Designing a nanobody against a Zn-dependent protease

The starting design is a 118-residue nanobody that sits against the helices and an exposed strand of a Zn-dependent protease from unclassified Spartobacteria. All structures and binding effects described here are computed, not measured.

Target sequence, possibly one domain of the protein: MKFDGDINAPFSHLLRLAEDELLDTLTALPAEICETLRSVPVILEEFPSPEALDDGIADDQLGVFEGGTTADSGIPQPPRIVLWLGNLWDMCEADEAAYREEVRVTLLHEFGHFLGWDEADLFDRGLE

Starting binder: EVQLVESGGGLVQPGGSLRLSCAASGYTSSILSQGWYRQAPGKGREFVAAIIIGDFKIYADSVKGRFTISRDNSKNTVYLQMNSLRAEDTAVYYCAARYPGKSSEQYWGQGTQVTVSS

The predicted pose of the binder on its target:
Amino acid sequence: MKFDGDINAPFSHLLRLAEDELLDTLTALPAEICETLRSVPVILEEFPSPEALDDGIADDQLGVFEGGTTADSGIPQPPRIVLWLGNLWDMCEADEAAYREEVRVTLLHEFGHFLGWDEADLFDRGLE
Amino acid sequence: EVQLVESGGGLVQPGGSLRLSCAASGYTSSILSQGWYRQAPGKGREFVAAIIIGDFKIYADSVKGRFTISRDNSKNTVYLQMNSLRAEDTAVYYCAARYPGKSSEQYWGQGTQVTVSS
């Protein structure tokens, strides 16, 4: 059977899976890139807050990068990444492996934005 | 096996600050993540913040911008600096640590009470 847990897995379970994937994804990066990314907080939410929706975040959005990139200096807002784990889980239909892959892809996209990479750069790197 | 000891809880007024400490001892060299969860009366335990290997920090949305997690590697101690405290931050705060591999086994401290009240 492909699913061992409930369709609506508790948020704590989603957090543990995301933690595992964050470790695997981040430590596979070159050491210089990993050092650069250490200062970027990752905010984990289940679903976008009402405030985020008012700011234009879609209710099914997977992640966002906010703040300045490595190419910018003097940015008044520090960089951060938000991942919406409930939305990631919902699109993966309670498949833990698919969920972890989608966390990885979304995380790398948002870190890529921090690093100044465009969508073609991310695609050429395999989004793996 | 790791042992976790929390400290730094107490009573504070809204808008105040506290700093929690979590000292790890025993088998600490392979800890994947160390962080904080909290449990308010009548509620389940909820994630607050964690540091994973490589010094990457993750936070719950409810505490972003107010809480900062940090680590002193020389003392195997993780800190939670809590600023702009609100009544809804009142909870028992538990330190937790996870090792990679075999199971999602999580080790817990005994908890420290944080009470935010005017």

Numbering is sequential along each chain, not by an antibody scheme. In the binder's CDR2, K57 and Y59 form backbone hydrogen bonds with the target strand at V42 and L44, while F56 rests among target L26, C34, L37 and R38. From CDR1, binder L32 touches target L23 and binder S33 hydrogen-bonds to target E19. From CDR3, binder R98 forms salt bridges with target E19 and D20. Each candidate makes one or more swaps in the parent, the best binder so far, and is compared with it.

1. Is F to Y at position 56 favourable or unfavourable for binding? Result: Strongly unfavourable, by prediction. The parent's ring lies in a largely nonpolar patch around target L26, C34 and L37. Tyrosine adds a hydroxyl that may be costly to bury there, though the candidate has no reliable pose to confirm this. F56 stays.

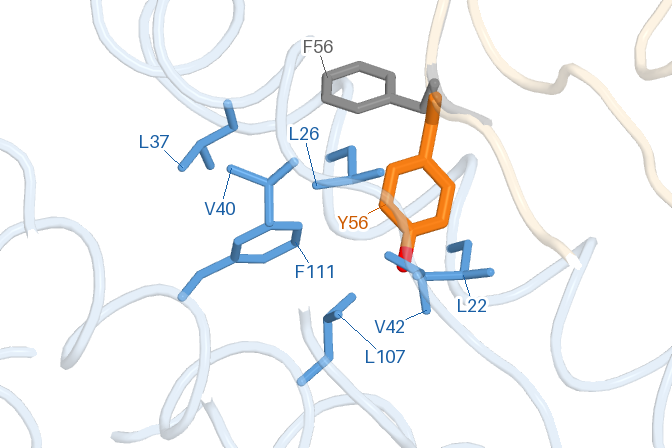
F to Y at 56 on the parent's pose, with the old side chain gray, the new one orange, and target residues including L26, L37 and F111 blue. Only one of the repeated predictions is pictured each time, with dashes for its possible hydrogen bonds; a bond that most other predictions lack is treated as absent in the text.

2. Does G to Y at position 54 damage binding? Result: It doesn't; predicted binding is stable. The CDR2 glycine's backbone hydrogen bond to target R38 gives way to tyrosine packing against target C34. This exchange, with small shifts elsewhere, may roughly cancel out. The parent is kept.

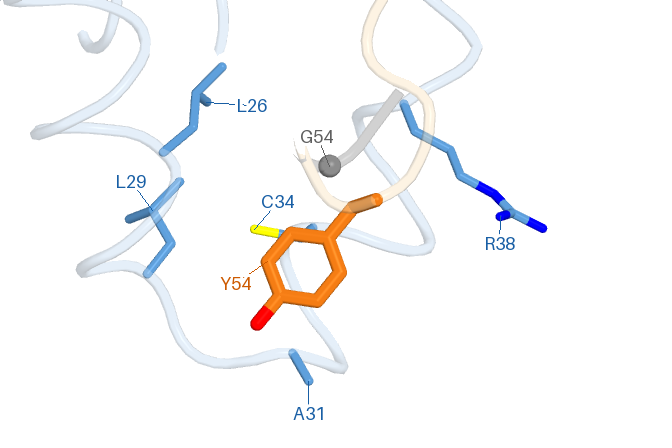
G to Y at 54, beside target L29, C34 and R38.

3. Would R to H at position 98 hurt how this binder sticks? Result: Yes, it's predicted to hurt badly. Arginine reaches two acids, target E19 and D20. Histidine is shorter and mostly uncharged, so it probably cannot replace those salt bridges. The candidate cannot be placed with confidence and is dropped.

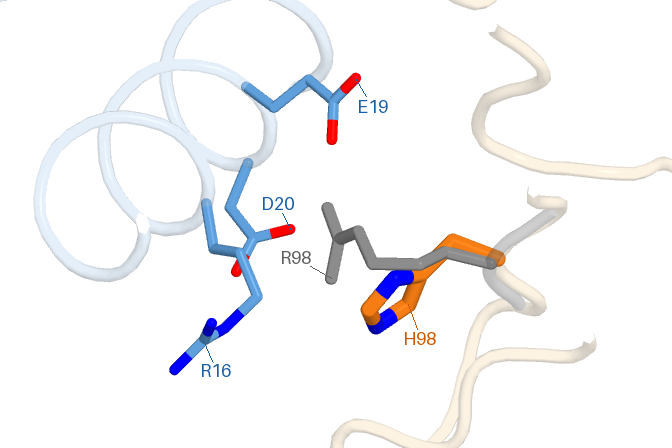
R to H at 98 on the parent's pose, with target R16, E19 and D20.

4. After Y to N at position 59 and R to E at position 98, how well does this binder bind? Result: Probably far less well than before. Asparagine removes a ring that lies against target P41 and I43, while glutamate would face target E19 and D20 with a like charge. No dependable pose emerges, and either swap could be responsible. Neither is kept.

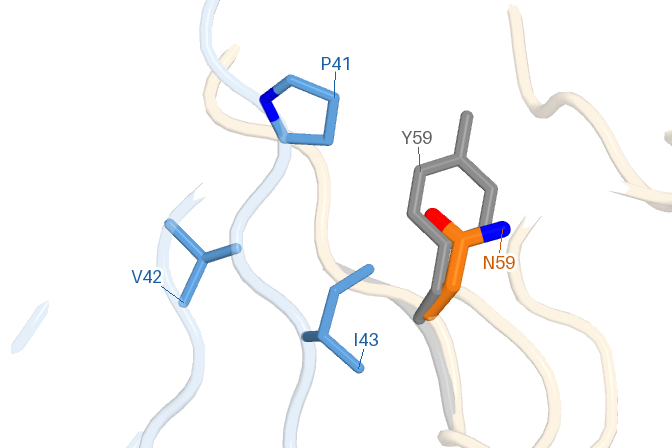
Y to N at 59 on the parent's pose, with target P41, V42 and I43.

5. Does I to L at position 52 strengthen binding? Result: Yes, it greatly strengthens predicted binding. Both side chains pack from CDR2 against target E19 and L22, so the contacts alone do not explain the gain. Leucine branches farther from the backbone and may fit the helix more comfortably. This candidate becomes the parent.

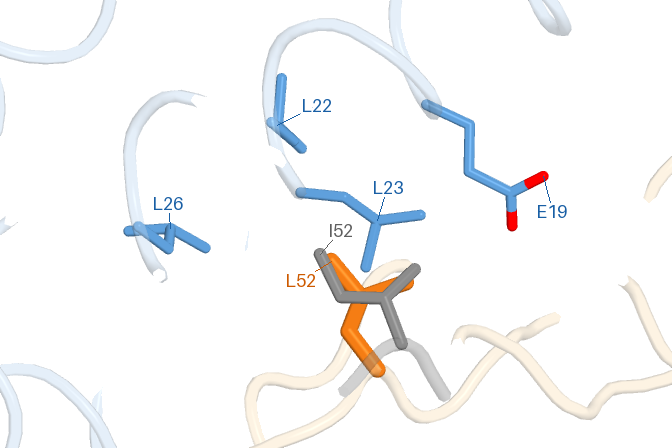
I to L at 52, against target E19, L22, L23 and L26.

6. Is L to N at position 52 favourable or unfavourable? Result: Predicted to be very unfavourable. Asparagine resembles leucine in shape, but would put a polar amide where hydrocarbon meets target L22. The candidate finds no convincing pose, which suggests that this spot needs nonpolar character as well as shape. L52 stays.

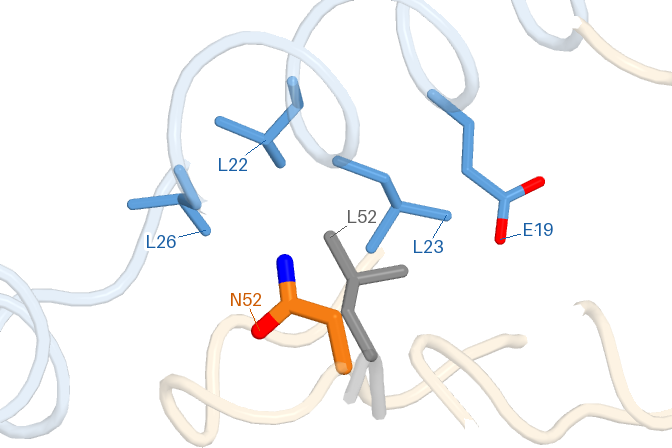
L to N at 52, near target E19, L22, L23 and L26.

7. Do K to T at position 57 and Q to D at position 106 damage binding? Result: They don't; predicted binding improves. Threonine keeps the backbone hydrogen bond to target V42. In CDR3, glutamine only grazes target R16, whereas aspartate forms a salt bridge with it, although binder R98 now also lies near that positive charge. The bridge is a plausible cause, but neither swap is tested alone. Both enter the parent.

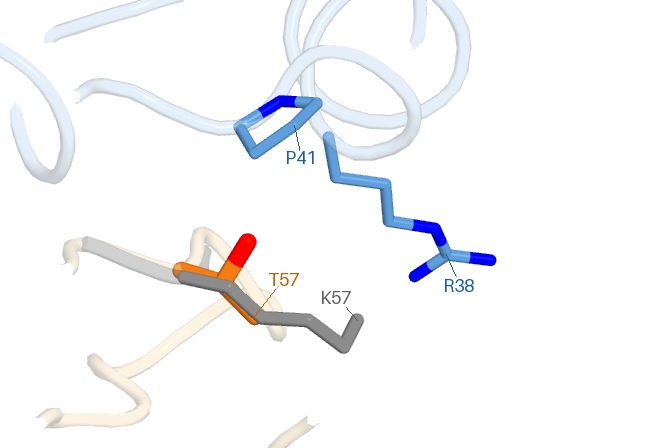
K to T at 57, with target R38 and P41.

8. Would S to Y at position 33 hurt binding? Result: Yes, it's predicted to hurt a great deal. Tyrosine keeps the hydrogen bond to target E19 and adds packing against target L23. Other contacts appear, including a hydrogen bond from binder Y37 to target E19, while binder R98 stops packing on that glutamate. These changes do not readily explain so large a loss. The parent is unchanged.

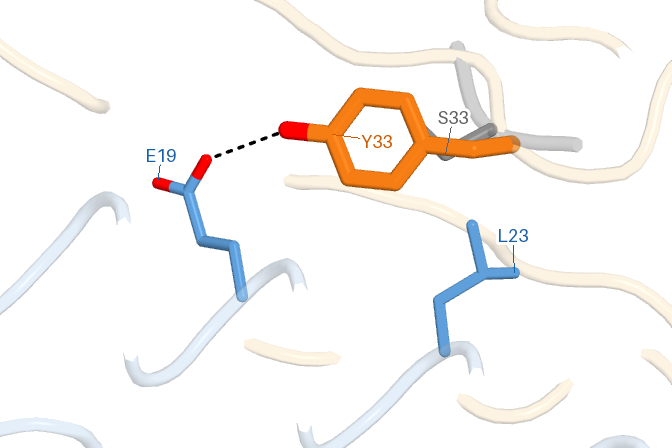
S to Y at 33, beside target E19 and L23.

9. After F to Y at position 56 and R to G at position 98, how well does this binder bind? Result: Probably much less well than before. The first swap is already unfavourable alone, and glycine removes the side chain that bridges to target E19 and D20. The candidate has no trustworthy pose and is set aside.

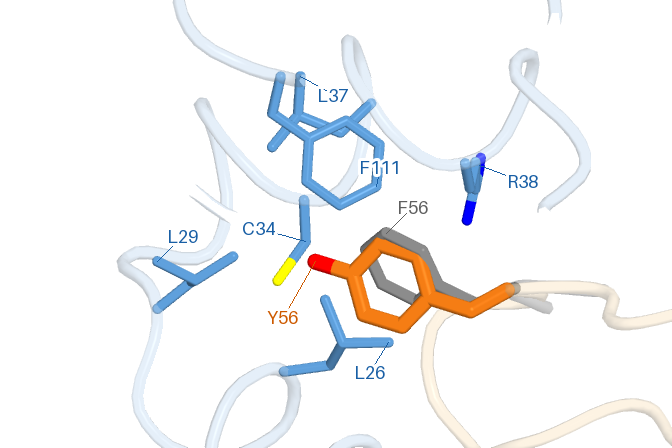
F to Y at 56 on the parent's pose, among target L26, C34, L37 and F111.

10. Do S to R at position 33, L to Q at 52, F to E at 56 and T to L at 57 strengthen binding? Result: No, predicted binding gets far weaker. Glutamine brings polarity to a contact with target E19 and L23, and glutamate brings charge to the patch around target L26 and L37. Both are plausible costs, but with four swaps and no reliable pose, the blame cannot be divided. None is kept.

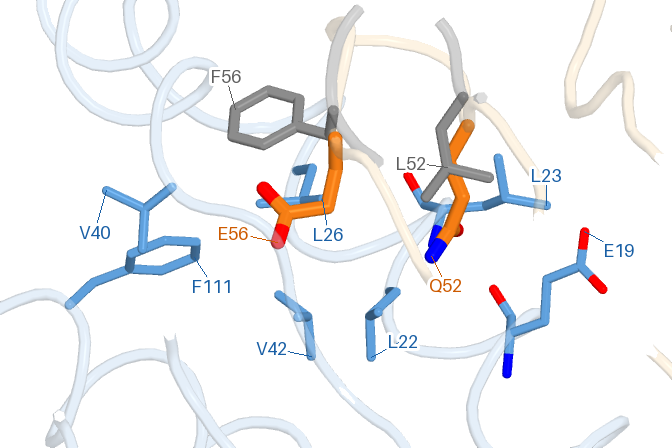
F to E at 56 and L to Q at 52 on the parent's pose, with target E19, L22, L23, L26 and F111.

11. Taken together, are L to I at position 32, S to Y at 33, I to L at 58 and S to P at 103 favourable or unfavourable? Result: Favourable, by prediction. Binder I32 keeps the contact with target L23, and binder Y33 packs against target L23 and E19 while hydrogen-bonding to the latter. Binder L58 still touches target V42 and L44 but trades E19 for L22, a more natural partner for a nonpolar side chain. Position 103 makes no lasting contact before or after, yet neighbouring S104 gains hydrogen bonds to target R16, perhaps because proline reshapes CDR3. Since Y33 alone is unfavourable in candidate 8, its companions may accommodate it or outweigh its cost. All four carry forward.

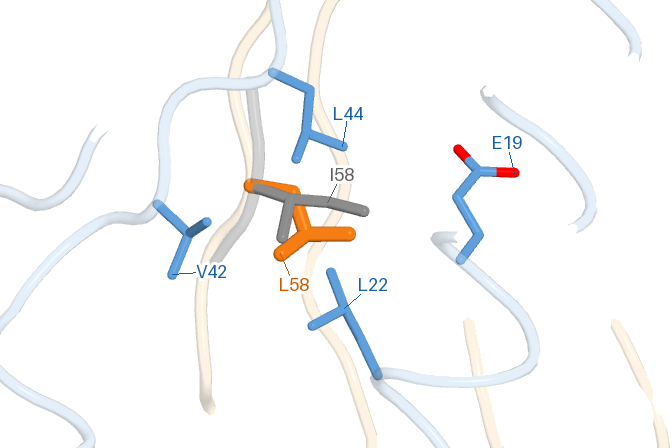
I to L at 58, with target E19, L22, V42 and L44.

12. Do I to F at position 32, Y to G at 33, F to Y at 56 and S to A at 104 damage binding? Result: They do; predicted binding suffers severely. The swaps add bulk beside target L23, remove the ring on target E19, repeat the unfavourable tyrosine at binder position 56 and delete a hydroxyl that bonds to target R16. No clear pose emerges, and any of them may contribute. The parent stands.

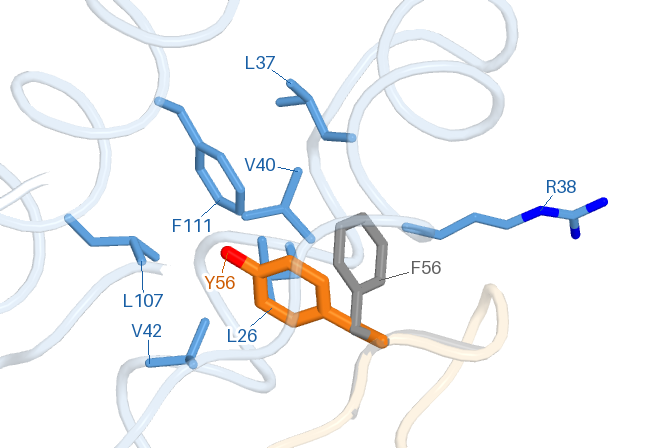
F to Y at 56 on the parent's pose, near target L26, L37, R38 and F111.

13. Would Y to R at position 33 hurt how this binder sticks? Result: Yes, a large loss is predicted. Arginine forms a salt bridge with target E19 but gives up tyrosine's packing against target E19 and L23, and binder F56 loses touch with target F111. The charge pair may not repay the cost of confining a long, charged side chain here. Y33 stays.

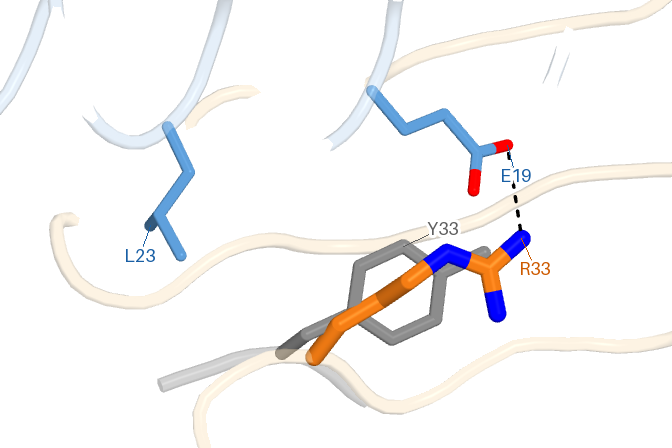
Y to R at 33, beside target E19 and L23.

14. After S to V at position 104, how well does this binder bind? Result: Probably about as well as before. Serine's backbone and side-chain hydrogen bonds to target R16 disappear, and valine only brushes target R16 and D20. Those bonds therefore seem to add little, and are unlikely to explain candidate 11. The parent keeps S104.

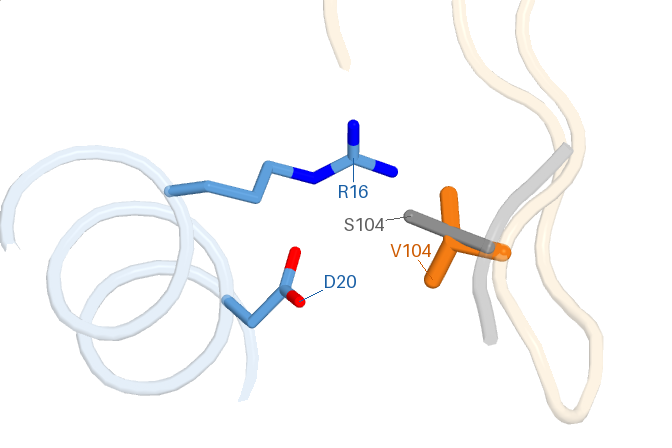
S to V at 104, with target R16 and D20.

15. Do I to Y at position 32, Y to W at 33, L to W at 58 and S to W at 104 strengthen binding? Result: No, modelled binding gets much weaker. The binder moves to a different pose. Its Y32, W33 and W104 gather along target T25 to P30, while its residue 58 leaves the strand for target I33, T36 and L115. The original site probably cannot hold this much added bulk. The swaps are discarded.

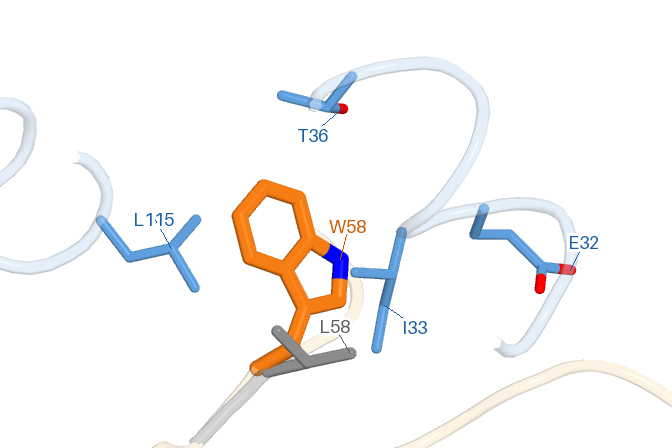
L to W at 58, with the parent laid onto the new pose, near target E32, I33, T36 and L115.

16. Are Y to V at position 33 and L to D at position 58 favourable or unfavourable? Result: Predicted to be strongly unfavourable. Valine's side chain cannot hydrogen-bond to target E19, and aspartate would put a charge against nonpolar target L22, V42 and L44. Either could explain why the candidate has no settled pose. The parent is retained.

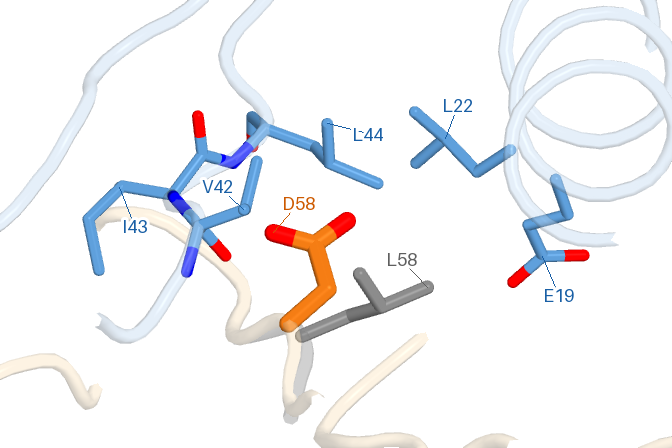
L to D at 58 on the parent's pose, with target E19, L22, V42 and L44.

The best design overall is candidate 11, predicted to bind far better than the start. It carries I32, Y33, L52, T57, L58, P103 and D106.

Final binder: EVQLVESGGGLVQPGGSLRLSCAASGYTSSIIYQGWYRQAPGKGREFVAAILIGDFTLYADSVKGRFTISRDNSKNTVYLQMNSLRAEDTAVYYCAARYPGKPSEDYWGQGTQVTVSS

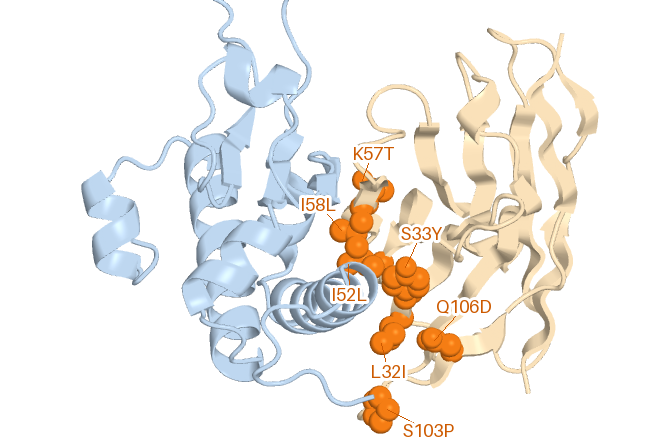
The whole final complex, with the target pale blue, the binder pale orange and side chains that differ from the start as orange spheres.

The predictions favour a binder that pairs the backbone of positions 57 and 59 with the target strand and covers the nearby helices with nonpolar CDR2 side chains. That means phenylalanine at 56 for the patch around target L26, L37 and F111, leucine at 58 for target L22, V42 and L44, and leucine at 52, which ends up against target L23 and is the only gain traced to a single swap.

Around this core, they favour arginine at 98 facing target E19. Aspartate at 106 opposite target R16, and isoleucine at 32 with tyrosine at 33 over target L23, are supported only alongside their companion swaps. Positions 54 and 104 each tolerate the lone swap tried. The predictions argue against polar or charged groups at 52, 56 and probably 58, against losing arginine at 98 or adding it at 33, and against crowding the interface with several large rings at once.